Target, an MmcQ/YjbR family DNA-binding protein: MDTDTMRDFCLSLKQTTEDIKWDHLCFCVGAKMYIITGFEDNSPTSFKVPEEDFDALTSREGIVQAAHFAKRQWVTVMQRNKLKPKEWEHYINQSYEMVKQKLTKKLRGELGL

Starting design, a 63-residue minibinder: EEESLKEMAKQIKNPKLRYLALILLDRKAQGLGIESIEEKLSSGSFSESDRAIFLEILKRALQ

Predicted starting complex, target first:
């Protein structure tokens, strides 16, 4: 999945905001990041995963624990071609939903989530 | 006009600056502030040609 396609998919998710932080593209919901990626099409990309998916994902070549993120909660896919386009859509949406579900009820109500 | 400015942004060769331009246009369309974007432009190392394209986009976006 190239950067433009990933960007378009993320921005299609309700209340997603985009910024450049730490020299990376960051996508957030309710000011909480759910994916961070480089600018180049095959850049390392990190997202949140449920605990039950962590071991299966990190057993795959090129997928590791995300540095500087909570252990067993975030993975880095070192090259975007390590996942198929439909896998990207699944994991991006899953990370978005996990982060959205952890927002306070007040904030979700304010954002219409 | 917004689509014309997005096409101009695609001419920016440095990908960081290109996505910064697209973020600027999205925030302007939403009525949001762009001051943090201007700071990122001034703190970055970009070619003169890329800076010129970005500044023209900024100028036209602010009209």
């Amino acid at each position: 999945m190239d950067t433009d396609t990933m960007r378009d998919f993320c921005l299609s998710l309700k209340q997603t905001t985009e910024d450049i932080k730490w020299d990376h593209l960051c996508f957030c919901v309710g000011a909480k990041m759910y994916i961070i990626t480089g600018f180049e099409d095959n850049s390392p990309t990190s997202f949140k995963v449920p605990e039950e998916d962590f071991d299966a994902l990190t057993s795959r070549e090129g997928i590791v624990q995300a540095a500087h993120f909570a252990k067993r909660q975030w993975v880095t896919v070192m090259q975007r071609n390590k996942l198929k386009p439909k896998e990207w859509e699944h994991y991006i949406n899953q990370s978005y939903e996990m982060v959205k579900q952890k927002l306070t009820k007040k904030l979700r109500g304010e954002l219409g989530l | 006009e917004e689509e014309s400015l997005k096409e101009m942004a695609k001419q920016i060769k440095n990908p960081k600056l290109r996505y910064l331009a697209l973020i600027l246009l999205d925030r302007k369309a939403q009525g949001l502030g762009i001051e943090s974007i201007e700071e990122k432009l001034s703190s970055g190392s970009f070619s003169e040609s890329d800076r010129a394209i970005f500044l023209e986009i900024l100028k036209r976006a602010l009209q």

The target site combined a hydrophobic patch (Ile20, Leu25, Phe39) with a charged rim: Asp4 and Arg7 on a helix, Glu18 and Asp19 on a strand, and Asp23 in a loop. The binder covered it with its second helix, from Pro15 to Arg27, assisted by Lys40 from its third. All structures and binding effects described here were computed, not measured.

## Mutant 1

The K16V+I23K variant's predicted affinity for the target decreased sharply from the start. Binder Lys16 had paired with target Asp23, and binder Ile23 had rested on the target strand from Glu18 to Ile20. The mutant could not be placed reliably. Losing a salt bridge and putting a charge into a packed position were both plausible causes.

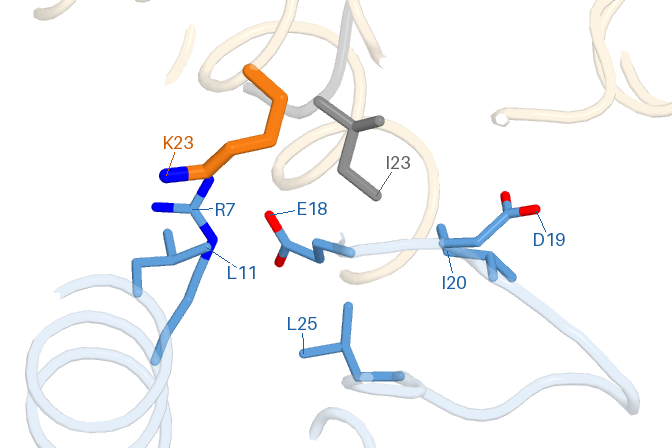
I23K overlaid on the earlier pose, with the old side chain gray, the new one orange, and target Arg7, Leu11, Glu18, Asp19, Ile20 and Leu25 blue. In every panel, a dashed line is a polar contact in that particular model; the text follows the consensus of the predictions, so the two can differ.

## Mutant 2

S4E+S42R appeared to have essentially no effect on predicted binding. These binder positions, in the first and third helices, made no lasting contact with the target before or after. The starting design remained the current lead.

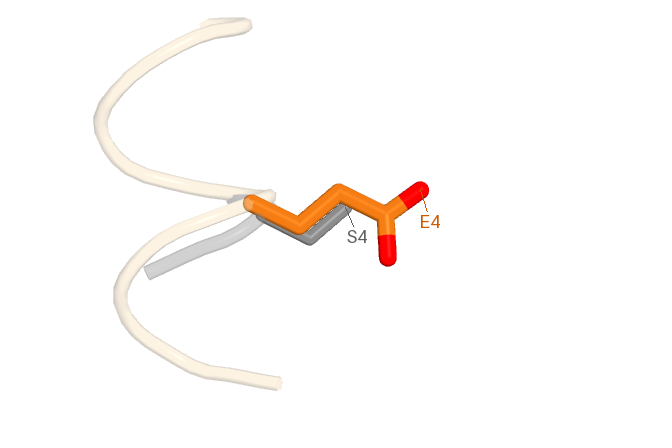
S4E, with no target residue near enough to draw.

## Mutant 3

K16R+I23L+D26E made predicted binding much weaker. Binder Arg16 kept the salt bridge to target Asp23 but left target Ile20, while binder Leu23 preserved the strand contacts. Binder Glu26 lay against target Leu11, giving up the bridge that aspartate had made to target Arg7. Binder Tyr19 also lost target Leu25, and binder Arg27 lost its hydrogen bond to the target Glu18 backbone. New contacts elsewhere did not compensate, suggesting that side-chain shape mattered even with every charge conserved.

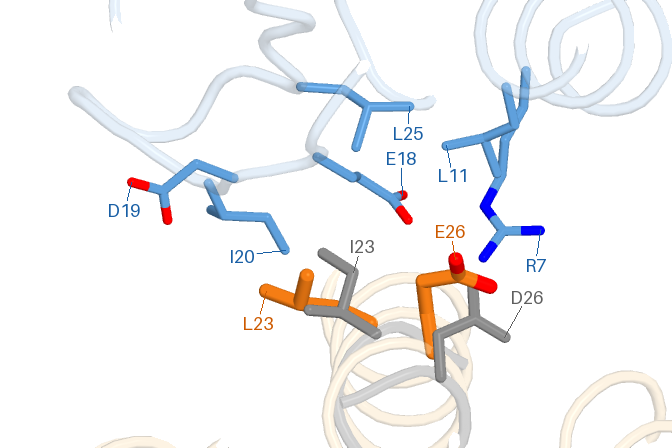
I23L and D26E beside target Arg7, Leu11, Glu18, Asp19 and Ile20.

## Mutant 4

Given P15E+I23V, the mutant was expected to fall far short of the current lead, and it had no dependable binding geometry. Binder Pro15 had touched target Phe39, a poor partner for a carboxylate, especially beside target Glu40. The shorter valine may also have covered the target strand less well than binder Ile23.

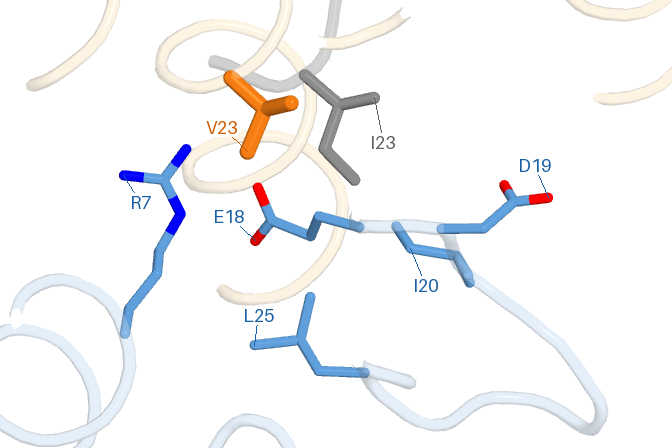
I23V overlaid on the earlier pose, near target Glu18, Asp19 and Ile20.

## Mutant 5

The binder with K28V+S43E was a stronger predicted hit than the current lead. Neither position, in the second and third helices respectively, engaged the target consistently in either design, so contacts did not explain the gain. This mutant became the current lead, and both mutations were carried forward.

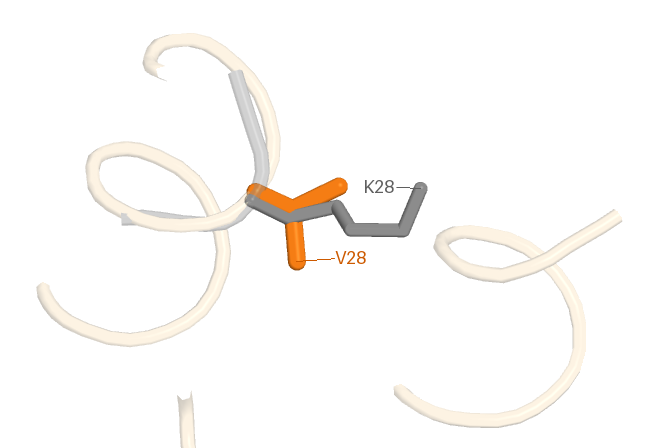
K28V, with no target residue within drawing range.

## Mutant 6

Under R18K+S36H+E38L, computed affinity moved downward. None of the original residues had held on to the target. Binder Lys18 now bridged to target Asp4, binder His36 grazed target Asp19, and binder Leu38 stayed clear. Binder Lys40 gained a hydrogen bond to the target Ile20 backbone, but binder Arg27 lost its links to target Glu18 and Asp19. That loss may have outweighed the additions.

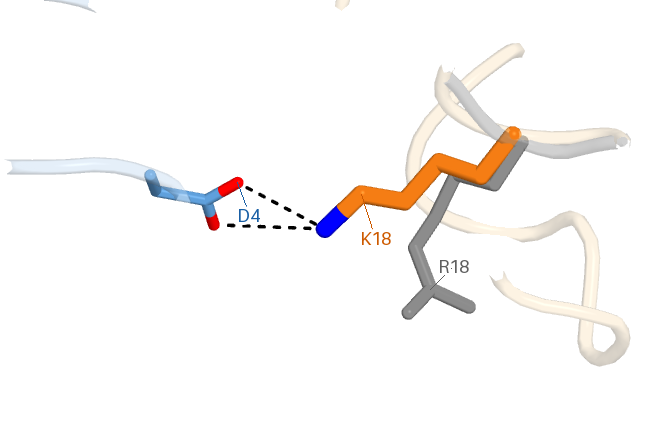
R18K beside target Asp4.

## Mutant 7

The P15G+L20A variant's modelled affinity decreased steeply, and no trustworthy complex emerged. Binder Pro15 and Leu20 had covered target Phe39 and Ile20, respectively. Trimming both probably removed useful hydrophobic surface, and glycine may also have loosened the helix.

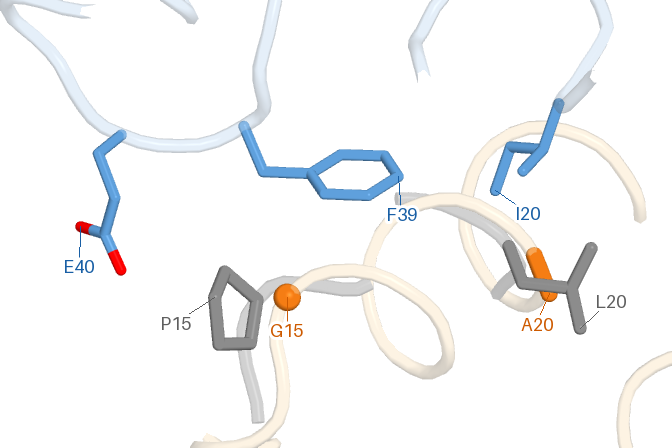
P15G and L20A overlaid on the earlier pose, with target Ile20, Phe39 and Glu40.

## Mutant 8

P15M+Y19L appeared to impair predicted binding. Binder Tyr19 had nestled among target Thr3, Arg7, Leu25 and Phe39 while hydrogen bonding to target Asp4. Leucine, shorter and without a hydroxyl, lost the Arg7 and Asp4 contacts but kept the rest. Binder Met15 met target Glu40 instead of Phe39, and binder Lys16 no longer packed against target Asp23. Either mutation could have carried the cost.

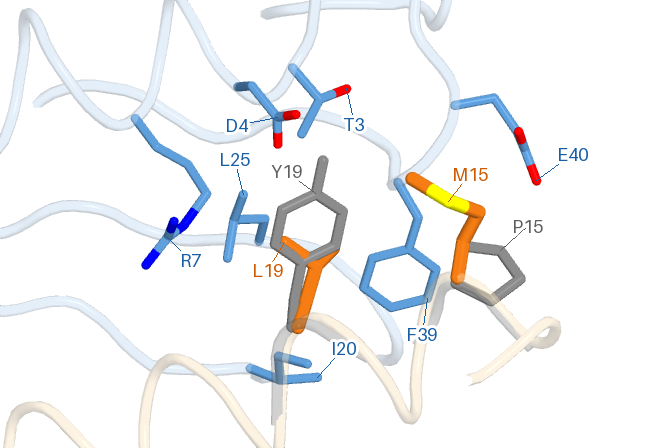
Y19L and P15M among target Thr3, Asp4, Arg7, Leu25, Phe39 and Glu40.

## Mutant 9

Y19L+I23E made computed binding far weaker and left the binder's placement uncertain. Besides removing the tyrosine, it put an acid where binder Ile23 had lain against target Glu18, Asp19 and Ile20. Y19L had been compatible with a defined complex in the previous mutant, so repulsion from this acidic strand was a likely additional burden.

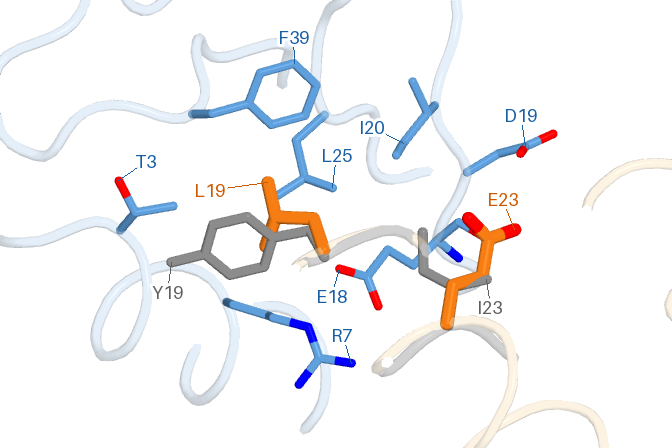
Y19L and I23E overlaid on the earlier pose, with target Arg7, Glu18, Asp19, Ile20, Leu25 and Phe39.

## Mutant 10

Given Y19E+K40R, the mutant was expected to bind far less well than the current lead. Glutamate replaced the binder's aromatic ring beside target Leu25 and Phe39, probably an unfavorable place for a charge. Binder Lys40 had paired with target Asp19 and touched target Ile20. Without a reliable model of the complex, it was unclear whether arginine could do the same.

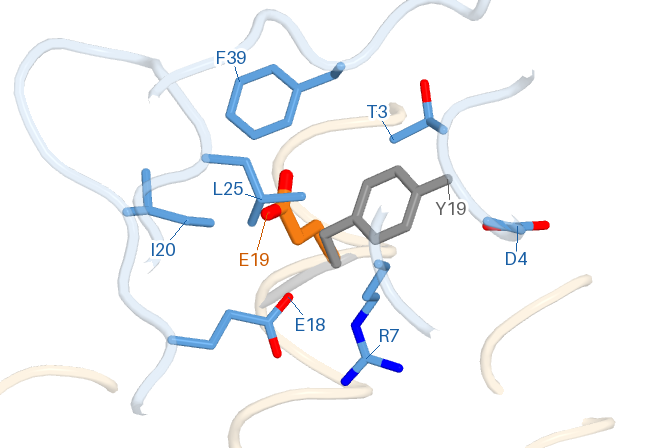
Y19E overlaid on the earlier pose, among target Thr3, Asp4, Arg7, Leu25 and Phe39.

## Mutant 11

The binder with R18K+I37M+S45D was a weaker predicted hit than the current lead. Binder Lys18 again reached target Asp4, while binder positions 37, in the third helix, and 45, in a loop, stayed off the interface. Binder Lys40 lost its packing against target Ile20, possibly through a small shift of that helix. The added salt bridge was again not enough.

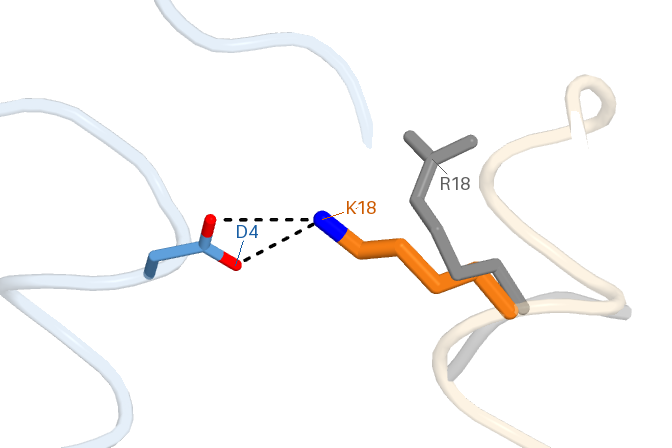
R18K and target Asp4.

## Mutant 12

Under Y19F+D26E, modelled affinity moved sharply downward. Binder Phe19 retained the ring's packing but could not hydrogen bond to target Asp4. Binder Glu26 lost the bridge to target Arg7 and found no stable partner. These polar links therefore seemed important, although their contributions could not be separated.

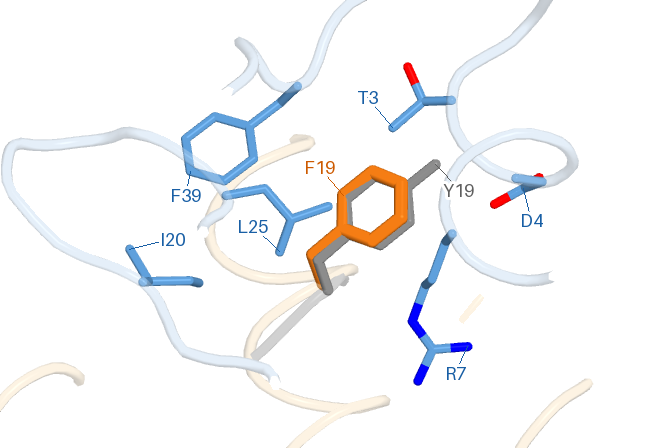
Y19F among target Thr3, Asp4, Arg7, Leu25 and Phe39.

## Mutant 13

The K16E+L22Y+D26N variant's predicted affinity decreased greatly. Binder Glu16 still touched target Ile20 and Phe39, but faced target Asp23 with a like charge where lysine had formed a salt bridge. Binder Tyr22 leaned on target Arg7 as leucine had, and binder Asn26 traded the Arg7 bridge for a hydrogen bond to target Glu18. Poorer charge pairing at both ends of the helix was the likeliest explanation.

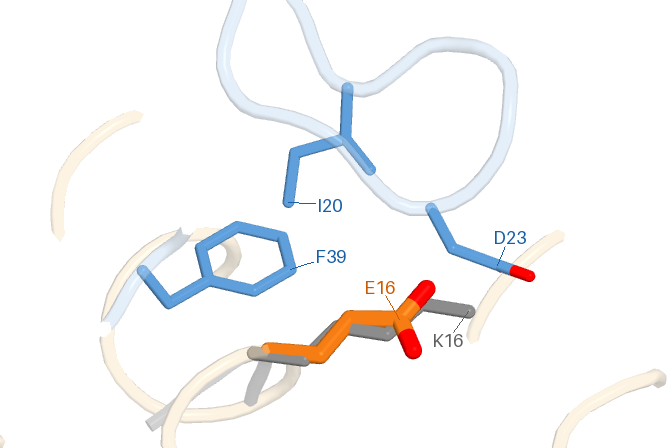
K16E beside target Ile20, Asp23 and Phe39.

## Mutant 14

Y19W+L22N+D26E appeared to impair modelled binding severely, with no convincing bound arrangement. Binder Tyr19, Leu22 and Asp26 had all contacted target Arg7. A bulkier ring, a polar replacement for leucine and a longer acid may together have spoiled the fit around that arginine.

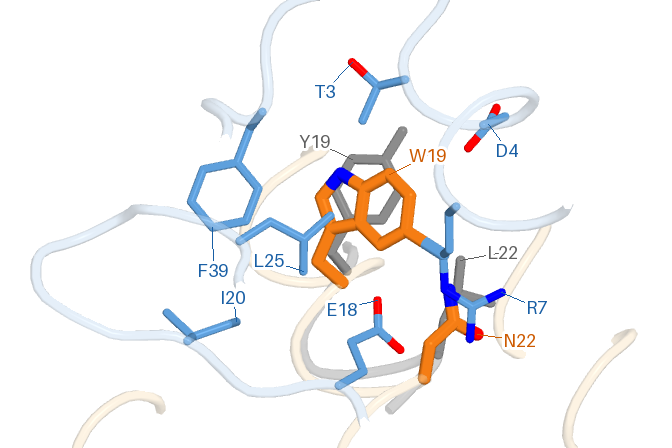
Y19W and L22N with target Thr3, Asp4, Arg7, Leu25 and Phe39.

## Mutant 15

P15A+R18K+L41Y made predicted binding stronger. Binder Ala15 kept proline's contact with target Phe39, suggesting that a small nonpolar side chain sufficed. Binder Lys18 formed a bridge to target Asp4 that arginine had not, and binder Tyr19 added a hydrogen bond to the same residue's backbone. Binder position 41, in the third helix, remained outside the interface.

Unlike the earlier R18K mutants, this one gained the bridge while keeping the contacts of binder Arg27 and Lys40, which may explain the difference. No mutation could be credited alone, and all three were carried into the new current lead.

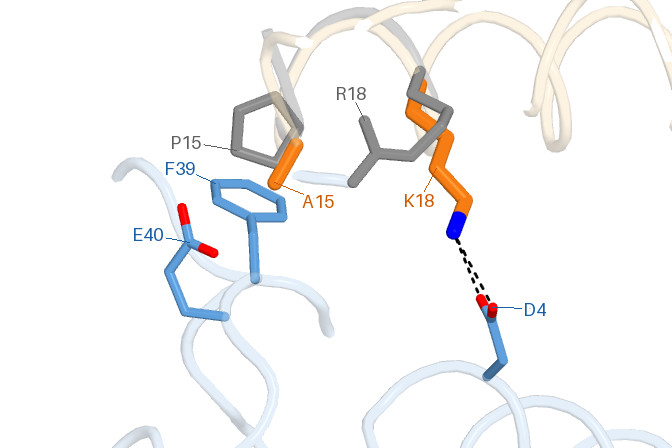
P15A and R18K with target Asp4, Phe39 and Glu40.

## Mutant 16

Given K16L+K18Y+L22W, the mutant was expected to fall far below the current lead in binding, and its position on the target was unresolved. It lacked binder Lys16 and Lys18, the partners of target Asp23 and Asp4, and carried a large ring where binder Leu22 had met target Arg7. Hydrophobic bulk was probably a poor substitute for charge pairing on this rim.

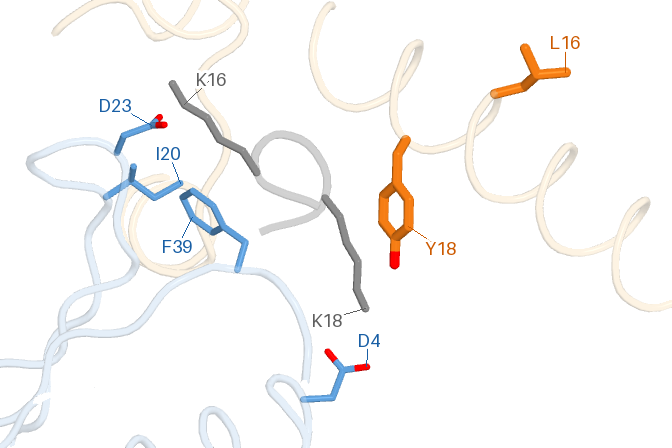
K16L and K18Y overlaid on the earlier pose, with target Asp4, Ile20, Asp23 and Phe39.

## Final design

The best design by prediction was mutant 15, carrying P15A+R18K+K28V+L41Y+S43E relative to the start, with a confidently modelled interface.

Its sequence: EEESLKEMAKQIKNAKLKYLALILLDRVAQGLGIESIEEKYSEGSFSESDRAIFLEILKRALQ

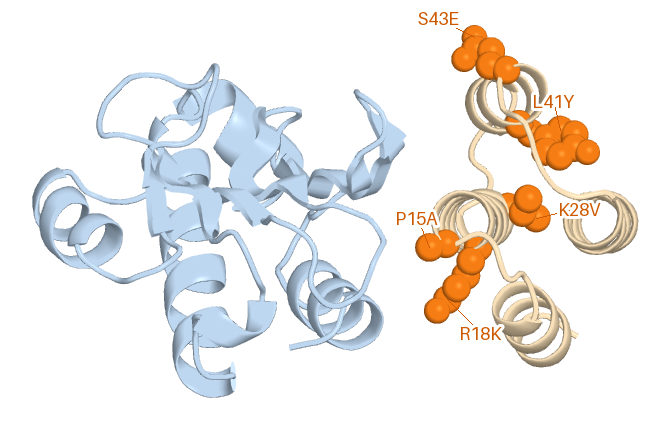
The final complex, with the target pale blue, the binder pale orange, and side chains changed from the start as orange spheres.

## What the target wanted

The predictions favored a helix with a nonpolar center. Binder Tyr19 supplied a ring for target Leu25 and Phe39 and hydrogen bonding to target Asp4. Binder Leu20 and Ile23 covered the strand around target Ile20, binder Leu22 supported target Arg7, and alanine or proline at binder position 15 met target Phe39.

Around that center, they favored matched charges: binder Lys16 with target Asp23, binder Asp26 with target Arg7, and binder Arg27 and Lys40 with target Asp19. Binder Lys18 consistently reached target Asp4, but accompanied a predicted gain only when the strand contacts survived.

They disfavored acids at binder positions 15, 16 and 19, either charge at 23, and trimming 15 and 20 together. Every mutant that replaced binder Lys16, Tyr19, Ile23 or Asp26 lost predicted affinity, even with swaps as mild as Y19F or D26E. Because mutations always came in combination, these were patterns across mutants rather than isolated effects.